Substitutions in an antibody Fv designed against MraZ

The target was the transcriptional regulator MraZ from Actinomycetota, possibly a single domain of it: MFLGEAEHSLDAKGRVILPVKYRDQLKEGAYIVKGKGGCLFIYASEEFEGVARQVRDQSRRGETELQAARTFFAGAEPITPDKQGRVAIPQHLRTYADLDRDVVVAGVFSRIEVWDRQRWRERDQRGDQSLTESSNLPEFGI

The starting Fv, with VH and VL each numbered sequentially, was: VH: EVQLVESGGGLVQPGGSLRLSCAASGFLLLLYRIHWVRQAPGKGLEWVAVIDTLRGHTAYADSVKGRFTISADTSKNTAYLQMNSLRAEDTAVYYCARDRTPDENVLAYWGQGTLVTVSS VL: DIQMTQSPSSLSASVGDRVTITCRASQDIDDELAWYQQKPGKAPKLLIYSADELLSGVPSRFSGSGSGTDFTLTISSLQPEDFATYYCQQSDSTPITFGQGTKVEIK

Predicted starting complex, target first:
Amino acid sequence: MFLGEAEHSLDAKGRVILPVKYRDQLKEGAYIVKGKGGCLFIYASEEFEGVARQVRDQSRRGETELQAARTFFAGAEPITPDKQGRVAIPQHLRTYADLDRDVVVAGVFSRIEVWDRQRWRERDQRGDQSLTESSNLPEFGI
Amino acid sequence: EVQLVESGGGLVQPGGSLRLSCAASGFLLLLYRIHWVRQAPGKGLEWVAVIDTLRGHTAYADSVKGRFTISADTSKNTAYLQMNSLRAEDTAVYYCARDRTPDENVLAYWGQGTLVTVSS
Amino acid sequence: DIQMTQSPSSLSASVGDRVTITCRASQDIDDELAWYQQKPGKAPKLLIYSADELLSGVPSRFSGSGSGTDFTLTISSLQPEDFATYYCQQSDSTPITFGQGTKVEIK
Repeated sequence: MFLGEAEHSLDAKGRVILPVKYRDQLKEGAYIVKGKGGCLFIYASEEFEGVARQVRDQSRRGETELQAARTFFAGAEPITPDKQGRVAIPQHLRTYADLDRDVVVAGVFSRIEVWDRQRWRERDQRGDQSLTESSNLPEFGI
Repeated sequence: EVQLVESGGGLVQPGGSLRLSCAASGFLLLLYRIHWVRQAPGKGLEWVAVIDTLRGHTAYADSVKGRFTISADTSKNTAYLQMNSLRAEDTAVYYCARDRTPDENVLAYWGQGTLVTVSS
Repeated sequence: DIQMTQSPSSLSASVGDRVTITCRASQDIDDELAWYQQKPGKAPKLLIYSADELLSGVPSRFSGSGSGTDFTLTISSLQPEDFATYYCQQSDSTPITFGQGTKVEIK
């Protein structure tokens, strides 16, 4: 379970330090993927496996579903925090999320989200409004 | 719990073929890499091959290139090692192993092994 | 290919002894080094990864050190269940390569 947020910087090699409270949960491996809304999602491997089981179960229905499952996973990259608690964000994911030096690392229950800091602030304002106006939560493929 | 179970070993003549299976449970094969490692009787460990199904990548030891093929069937959560043109020096216990994390070459989980004997 | 040279090939020791096994890589592998224990008739068991990271559940009498090309596995006080063969393995790149093994026997 991941909660809270912290402002961090990417280093010159595209690495970000994860909050200490998240590191042990990711020590056995994690996956970083493109997130809805132009951010990145980081899942511990166990949590990502839950998502993958749903997609795999659907893939058993035929070749089309199998190819959709492969496409879903094609953007996923395995990552593990180094001894200093840093994760290297692949360049194509930094480009997707428009990450610059300043980022927000946010815990969102079952996942970590990595945002450009300015885009996080814009999303935070929209999220407050959506929460008060909608009973629907965004559903991301699980 | 993570488990790997090898099967398909046996006695085979030189020049013959054999297909080993590695049935995985407790994790999705698609999300991890599977390695084959062999050990000749009384000898050390020799890495044979790896498959990364998510990225479509395979690699082989030089001693088996062109003769062995690693593959996976994600719908059955099973990896395979097709061994062709077998030689006496391929006689070994064959282990399948899963990496600790897919971005490292560290083998945290091992099956029990299956014996392949290549002999006249 | 990265060659791993393990030393000694065998040793005899008594319960309670401090045991040291060394491993040398043919090129710099930073800290990409794992240690395995294998008992007769059993699969290898991972003890240490990243040169000095002890796997959860492995007794604290096991420790690893080193970086670059020279690595050491230490058992601070040998126990009866530690009589086994130990392998180092470079985890830097494929092809993955192992040391030839070190058999630790009861004196």

All structures and binding effects here are model predictions, and experiments might show something different.

The first substitution, VH p.Leu28Pro, appeared to impair predicted binding severely. Leu28, in CDR-H1, had rested against target Glu49 and Arg53 and made a backbone hydrogen bond to Glu49. With proline, the Fv could not be placed reliably. Proline lacks an amide hydrogen and restricts the backbone, either of which could explain the loss. The starting design remained the reference, the best design so far.

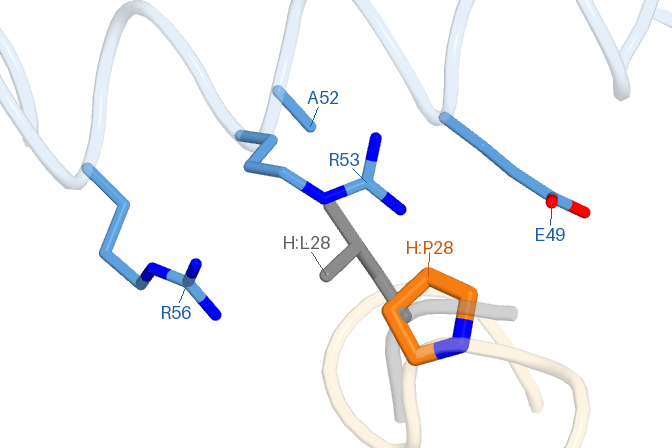
VH p.Leu28Pro beside target Glu49, Ala52, Arg53 and Arg56, with the old side chain gray, the new one orange and target residues blue. In every panel, a dashed line is a polar contact in that particular model; the description keeps to bonds found in a majority of the models.

VH p.Tyr32Leu/p.Arg100Pro yielded a binder predicted to grip far less firmly than the reference. Tyr32 had only grazed the target, but Arg100 in CDR-H3 had bonded to the backbone of target Lys27 and formed a salt bridge with Glu28. No convincing complex emerged. Losing the arginine was a plausible cause, though neither substitution was tested alone.

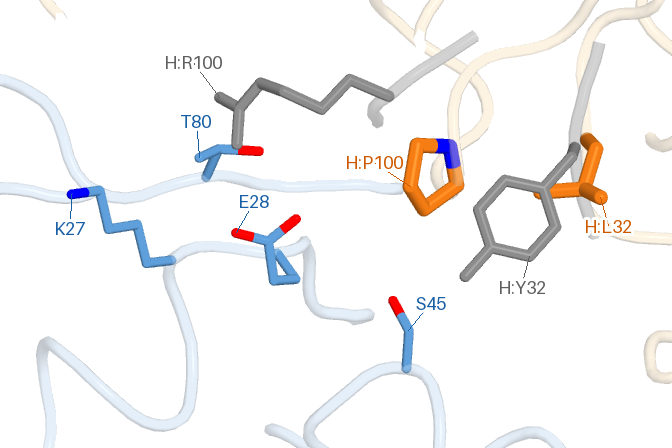
VH p.Tyr32Leu/p.Arg100Pro laid onto the reference pose, with target Lys27, Glu28, Ser45 and Thr80.

With VH p.Thr101Asn, predicted binding improved. Threonine had leaned on target Glu28 and Gly29 while hydrogen bonding to Thr80. Asparagine kept the Thr80 bond and added one to the Gly29 backbone, suggesting that its amide was better suited to bridging this loop region. In CDR-H2, VH Arg55 traded its contact with target Pro78 for backbone bonds to Phe73, Ala74 and Ala76. This variant became the reference.

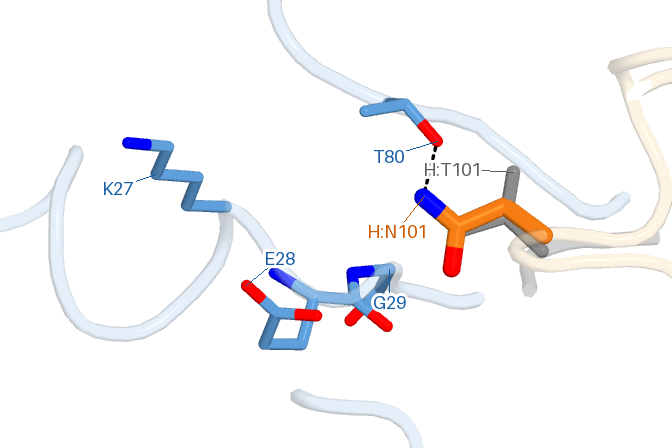
VH p.Thr101Asn with target Lys27, Glu28, Gly29 and Thr80.

Binding was next computed for VH p.Leu28Trp, which neither helped nor hurt appreciably. Tryptophan retained leucine's contacts with target Glu49, Ala52 and Arg53 and reached along the helix to Arg56. However, VH Leu30 and Arg55 lost contacts with target Phe73, perhaps cancelling the gain. The substitution was not kept.

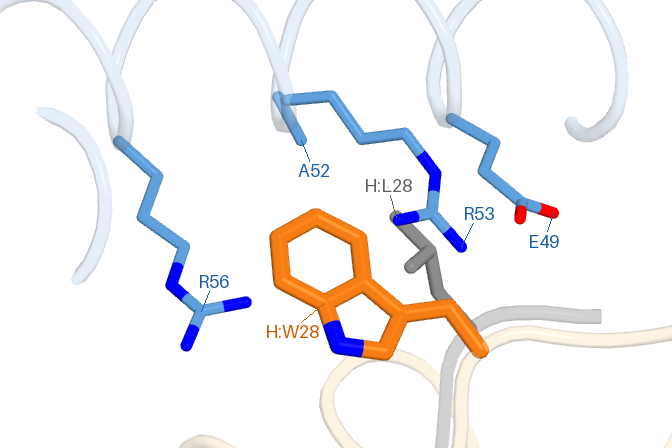
VH p.Leu28Trp with target Glu49, Ala52, Arg53 and Arg56.

VH p.Leu28Met/p.Glu104Lys appeared to improve modelled binding. Flexible methionine covered the same helical residues as leucine and recovered the backbone bond to target Glu49, which the reference lacked. Lys104 settled against target Thr80, which glutamate had only brushed. Nearby, VH Asn101 shifted its backbone partner from target Gly29 to Lys27, and VH Arg100 lost its salt bridge. Better fit at either substituted site could have been responsible, and both changes entered the reference.

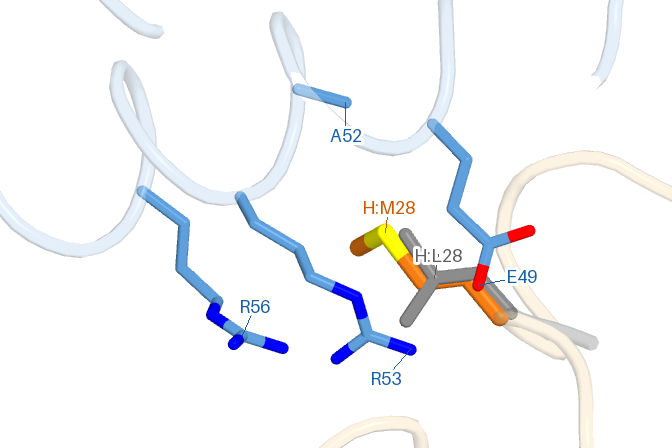
VH p.Leu28Met with target Glu49, Ala52, Arg53 and Arg56.

VH p.Leu31Arg/p.Arg100Lys gave a binder expected to hold the target much less firmly. Leu31 had nestled among target Tyr31, Phe48, Glu49 and Ala52, while Arg100 had bonded to the target's Lys27 backbone. The variant found no dependable binding position. A charge in that largely nonpolar patch was probably costly, although the lysine may have contributed.

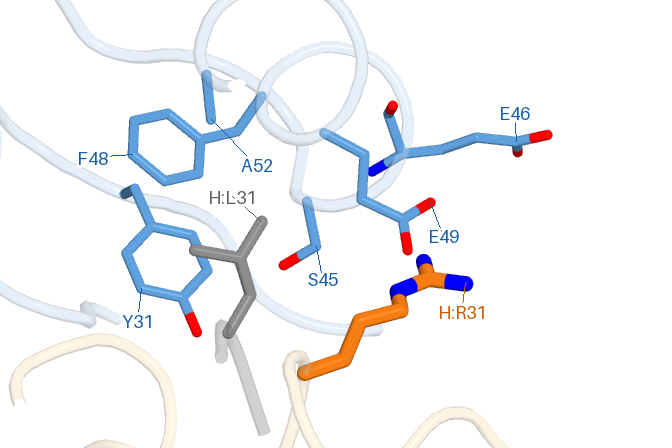
VH p.Leu31Arg with target Tyr31, Ser45, Glu46, Phe48, Glu49 and Ala52.

For VH p.Leu54Met/p.Asn101Pro, predicted binding deteriorated sharply. Leu54 had touched the aromatic target residues Tyr31 and Phe73, and Asn101 had linked target Lys27 and Thr80. The new complex was too uncertain to read. Proline cannot reproduce asparagine's side-chain hydrogen bonds, making it the likelier culprit.

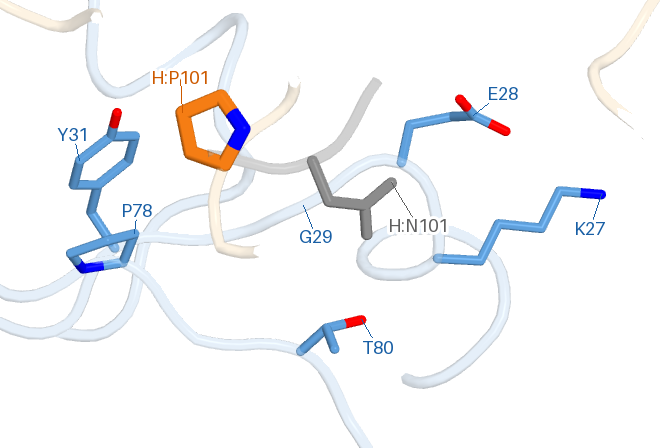
VH p.Asn101Pro with target Lys27, Glu28, Gly29, Tyr31, Pro78 and Thr80.

Binding was modelled for VH p.Arg33Pro/p.Asp99Thr, and the pair helped. Neither position made lasting contact with the target before or after. Elsewhere, VH Met28 reached target Arg56, and VH Arg55 lost a salt bridge to target Glu77. These contacts did not clearly explain the gain, which may have come from changes in loop shape. The pair was carried into the reference.

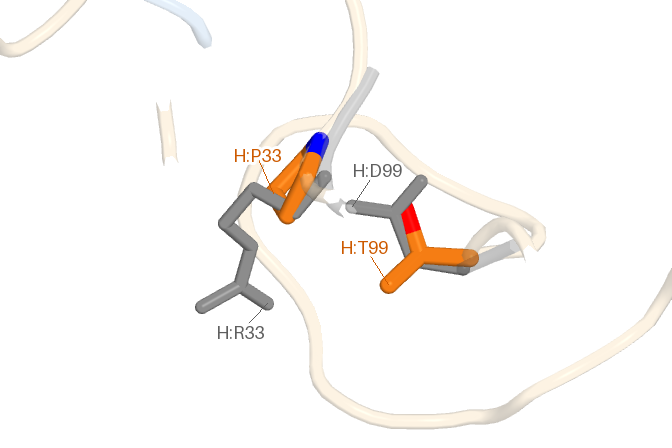
VH p.Arg33Pro/p.Asp99Thr, with no target residue close enough to be drawn.

VH p.Leu31Asn appeared to weaken predicted binding greatly. Asparagine preserved the backbone bond to target Tyr31 and still touched Phe48 and Glu49, but lost leucine's packing against Tyr31 and Ala52. VH Met28 also slipped off target Ala52 and Arg56. Because the two side chains are similar in size, this lone substitution suggested that the patch needed nonpolar surface.

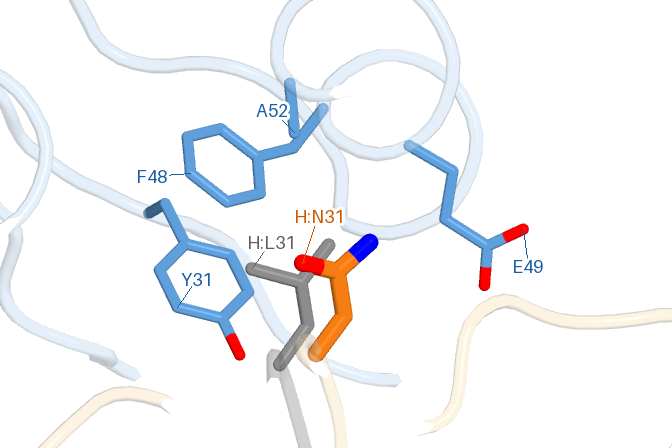
VH p.Leu31Asn with target Tyr31, Phe48, Glu49 and Ala52.

VH p.Phe27Asn produced a binder with a weaker predicted grip than the reference. Both residues merely skimmed target Glu49 and Arg53, but neighbouring VH Met28 lost its packing against Glu49. The phenylalanine may therefore have worked indirectly, by supporting CDR-H1.

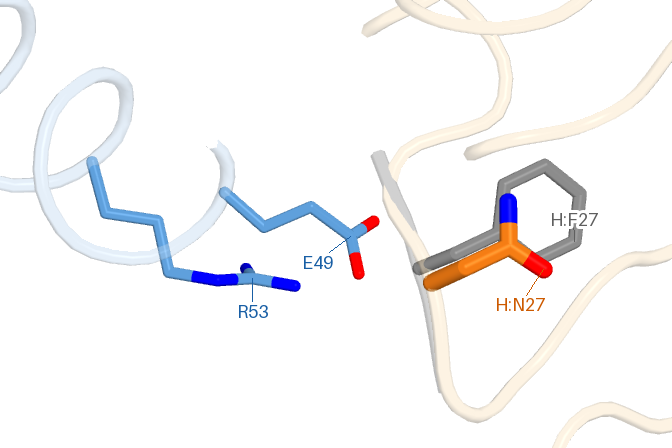
VH p.Phe27Asn with target Glu49 and Arg53.

With VH p.Phe27Leu/p.Leu31Val, computed binding declined. Position 27 stayed at the fringe of the interface. The shorter valine kept target Tyr31 and Glu49 and picked up Ser45, but no longer reached Phe48 or Ala52. New hydrogen bonds from VH Tyr32 and Tyr109 to target Glu28 evidently did not compensate. An underfilled patch, a less well supported loop, or both could have been to blame.

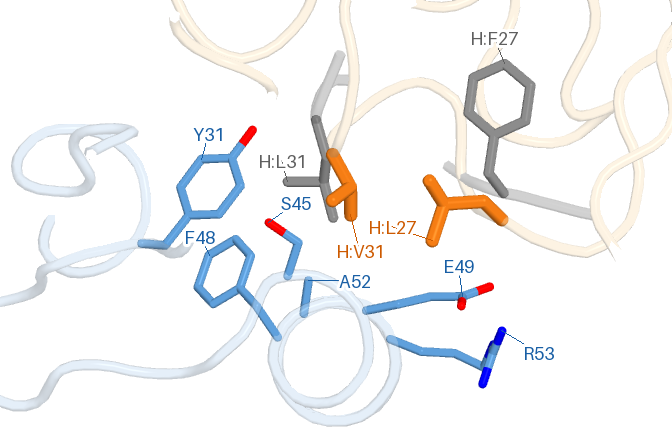
VH p.Phe27Leu/p.Leu31Val with target Tyr31, Ser45, Phe48, Glu49, Ala52 and Arg53.

Evaluation of VH p.Tyr32Leu/p.Asp103Ile showed that it badly hurt predicted binding. Position 32 remained marginal. Isoleucine lay along target Pro78, Ile79 and Thr80 as aspartate had, but could not replace its hydrogen bonds to the Thr80 backbone and side chain. VH Lys104 also lost touch with that threonine. Packing alone seemed insufficient here, though removing VH Tyr32 might have mattered too.

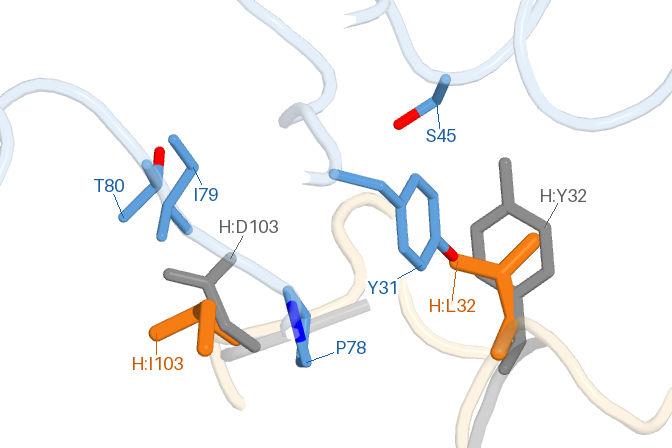
VH p.Tyr32Leu/p.Asp103Ile with target Tyr31, Ser45, Pro78, Ile79 and Thr80.

VH p.Gly26Pro/p.Phe27Tyr appeared to have essentially no effect on modelled binding. Pro26 gained a backbone hydrogen bond to target Arg53, while Tyr27 brushed target Glu49 and Arg53 just as phenylalanine had. This fitted the idea that an aromatic ring at VH position 27 supported the loop. The reference stayed unchanged.

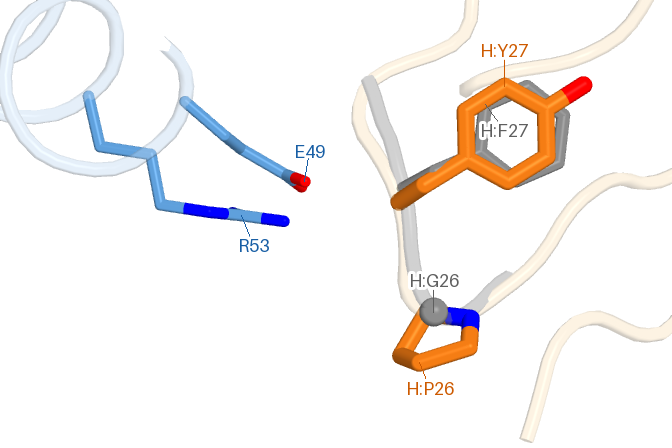
VH p.Gly26Pro/p.Phe27Tyr with target Glu49 and Arg53.

VH p.Leu54Asp/p.Pro102Phe yielded a binder predicted to hold on far more weakly. Leu54 had lain against target Tyr31 and Phe73, and Pro102 against target Tyr31 and Pro78. No trustworthy arrangement was found for the variant. Placing a charge beside aromatic rings, or replacing a compact, rigid residue with a bulky one, could each have disrupted the fit.

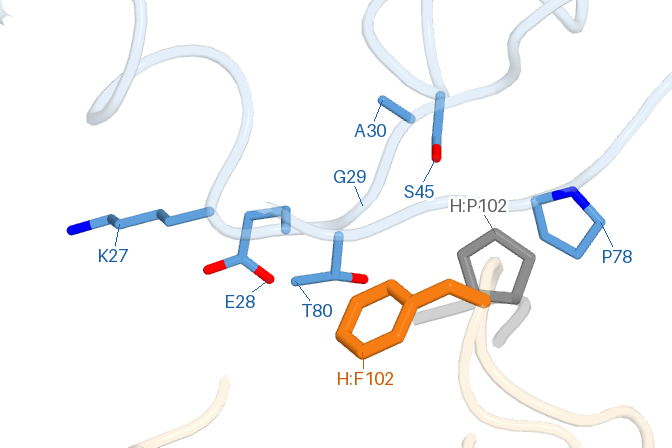
VH p.Pro102Phe with target Lys27, Glu28, Gly29, Ala30, Ser45, Pro78 and Thr80.

For VH p.Arg100Leu/p.Asn101Thr, predicted binding fell steeply relative to the reference. Both new residues touched target Glu28, but the hydrogen bonds from these positions to target Lys27 and Thr80 disappeared, as did the contact between VH Lys104 and Thr80. This agreed with the earlier advantage of asparagine over threonine, while leaving the leucine's share unresolved.

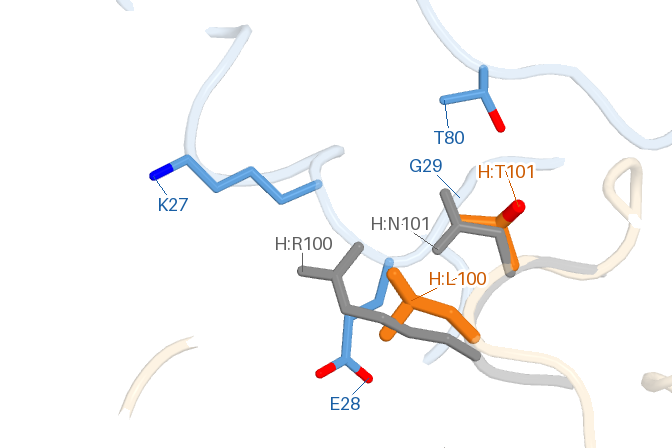
VH p.Arg100Leu/p.Asn101Thr with target Lys27, Glu28, Gly29 and Thr80.

Binding was computed for VH p.Leu31Phe/p.Asn101Ser, which hurt it severely. The variant had no reliable docked structure, so its contacts were unknown. Phenylalanine may have crowded leucine's site by target Tyr31 and Phe48, and serine may have been too short to span target Lys27 and Thr80.

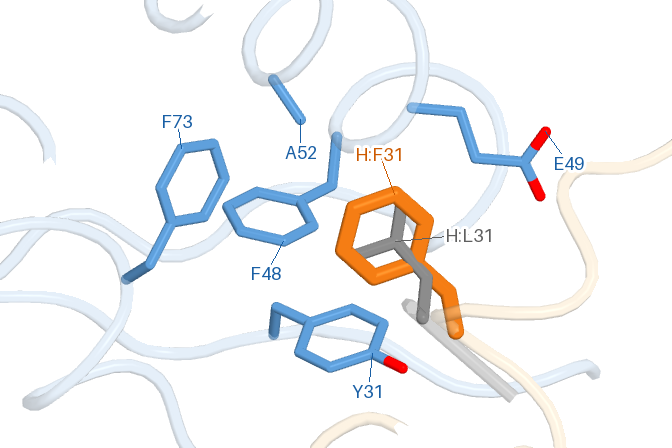
VH p.Leu31Phe with target Tyr31, Phe48, Glu49, Ala52 and Phe73.

VH p.Met28Tyr/p.Leu31Phe appeared to impair predicted binding greatly. Phe31 kept leucine's partners, but Tyr28 held only target Glu49, giving up Ala52, Arg53 and Arg56. VH Leu30 and Leu54 also came away from target Phe73. Together, the larger rings may have kept the surrounding residues from seating closely.

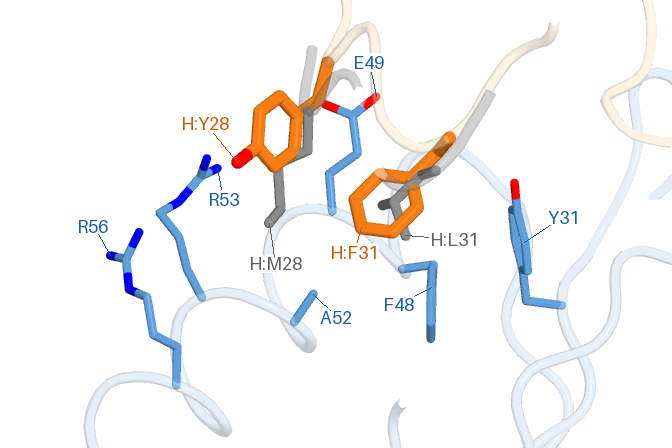
VH p.Met28Tyr/p.Leu31Phe with target Tyr31, Phe48, Glu49, Ala52, Arg53 and Arg56.

The best design overall carried VH p.Leu28Met/p.Arg33Pro/p.Asp99Thr/p.Thr101Asn/p.Glu104Lys, with VL unchanged. It had a confidently modelled interface and was predicted to bind far better than the start. Its sequence was: VH: EVQLVESGGGLVQPGGSLRLSCAASGFMLLLYPIHWVRQAPGKGLEWVAVIDTLRGHTAYADSVKGRFTISADTSKNTAYLQMNSLRAEDTAVYYCARTRNPDKNVLAYWGQGTLVTVSS VL: DIQMTQSPSSLSASVGDRVTITCRASQDIDDELAWYQQKPGKAPKLLIYSADELLSGVPSRFSGSGSGTDFTLTISSLQPEDFATYYCQQSDSTPITFGQGTKVEIK

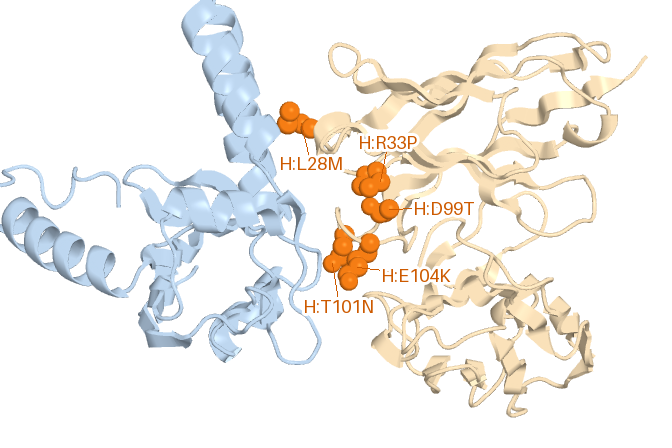
The final complex, with the target pale blue, the binder pale orange and side chains that differ from the start as orange spheres.

The predictions favored an interface carried by VH; the starting contacts of VL Asp31, Ser50, Asp52 and Glu53 with target Lys83 did not feature in the final one. On the nonpolar side, they favored leucine at VH 31 against target Tyr31, Phe48 and Ala52, and a flexible hydrophobic residue such as methionine at VH 28 along the helix. VH Leu30, Leu54 and Pro102 completed the cover over target Phe73, Tyr31 and Pro78. On the polar side, they favored VH Arg100, Asn101 and Asp103 as hydrogen-bonding partners for the target's Lys27 backbone and Thr80. VH Met28 with Lys104, and Pro33 with Thr99, earned their places only as pairs.

The predictions argued against proline at VH 28, asparagine at VH 31 and losing the aromatic ring at VH 27. With less certainty, because the substitutions came in pairs, they also disfavored charged, smaller or bulkier residues at VH 31, a charge at VH 54 combined with bulk at VH 102, and any exchange of the CDR-H3 hydrogen bonds for packing alone.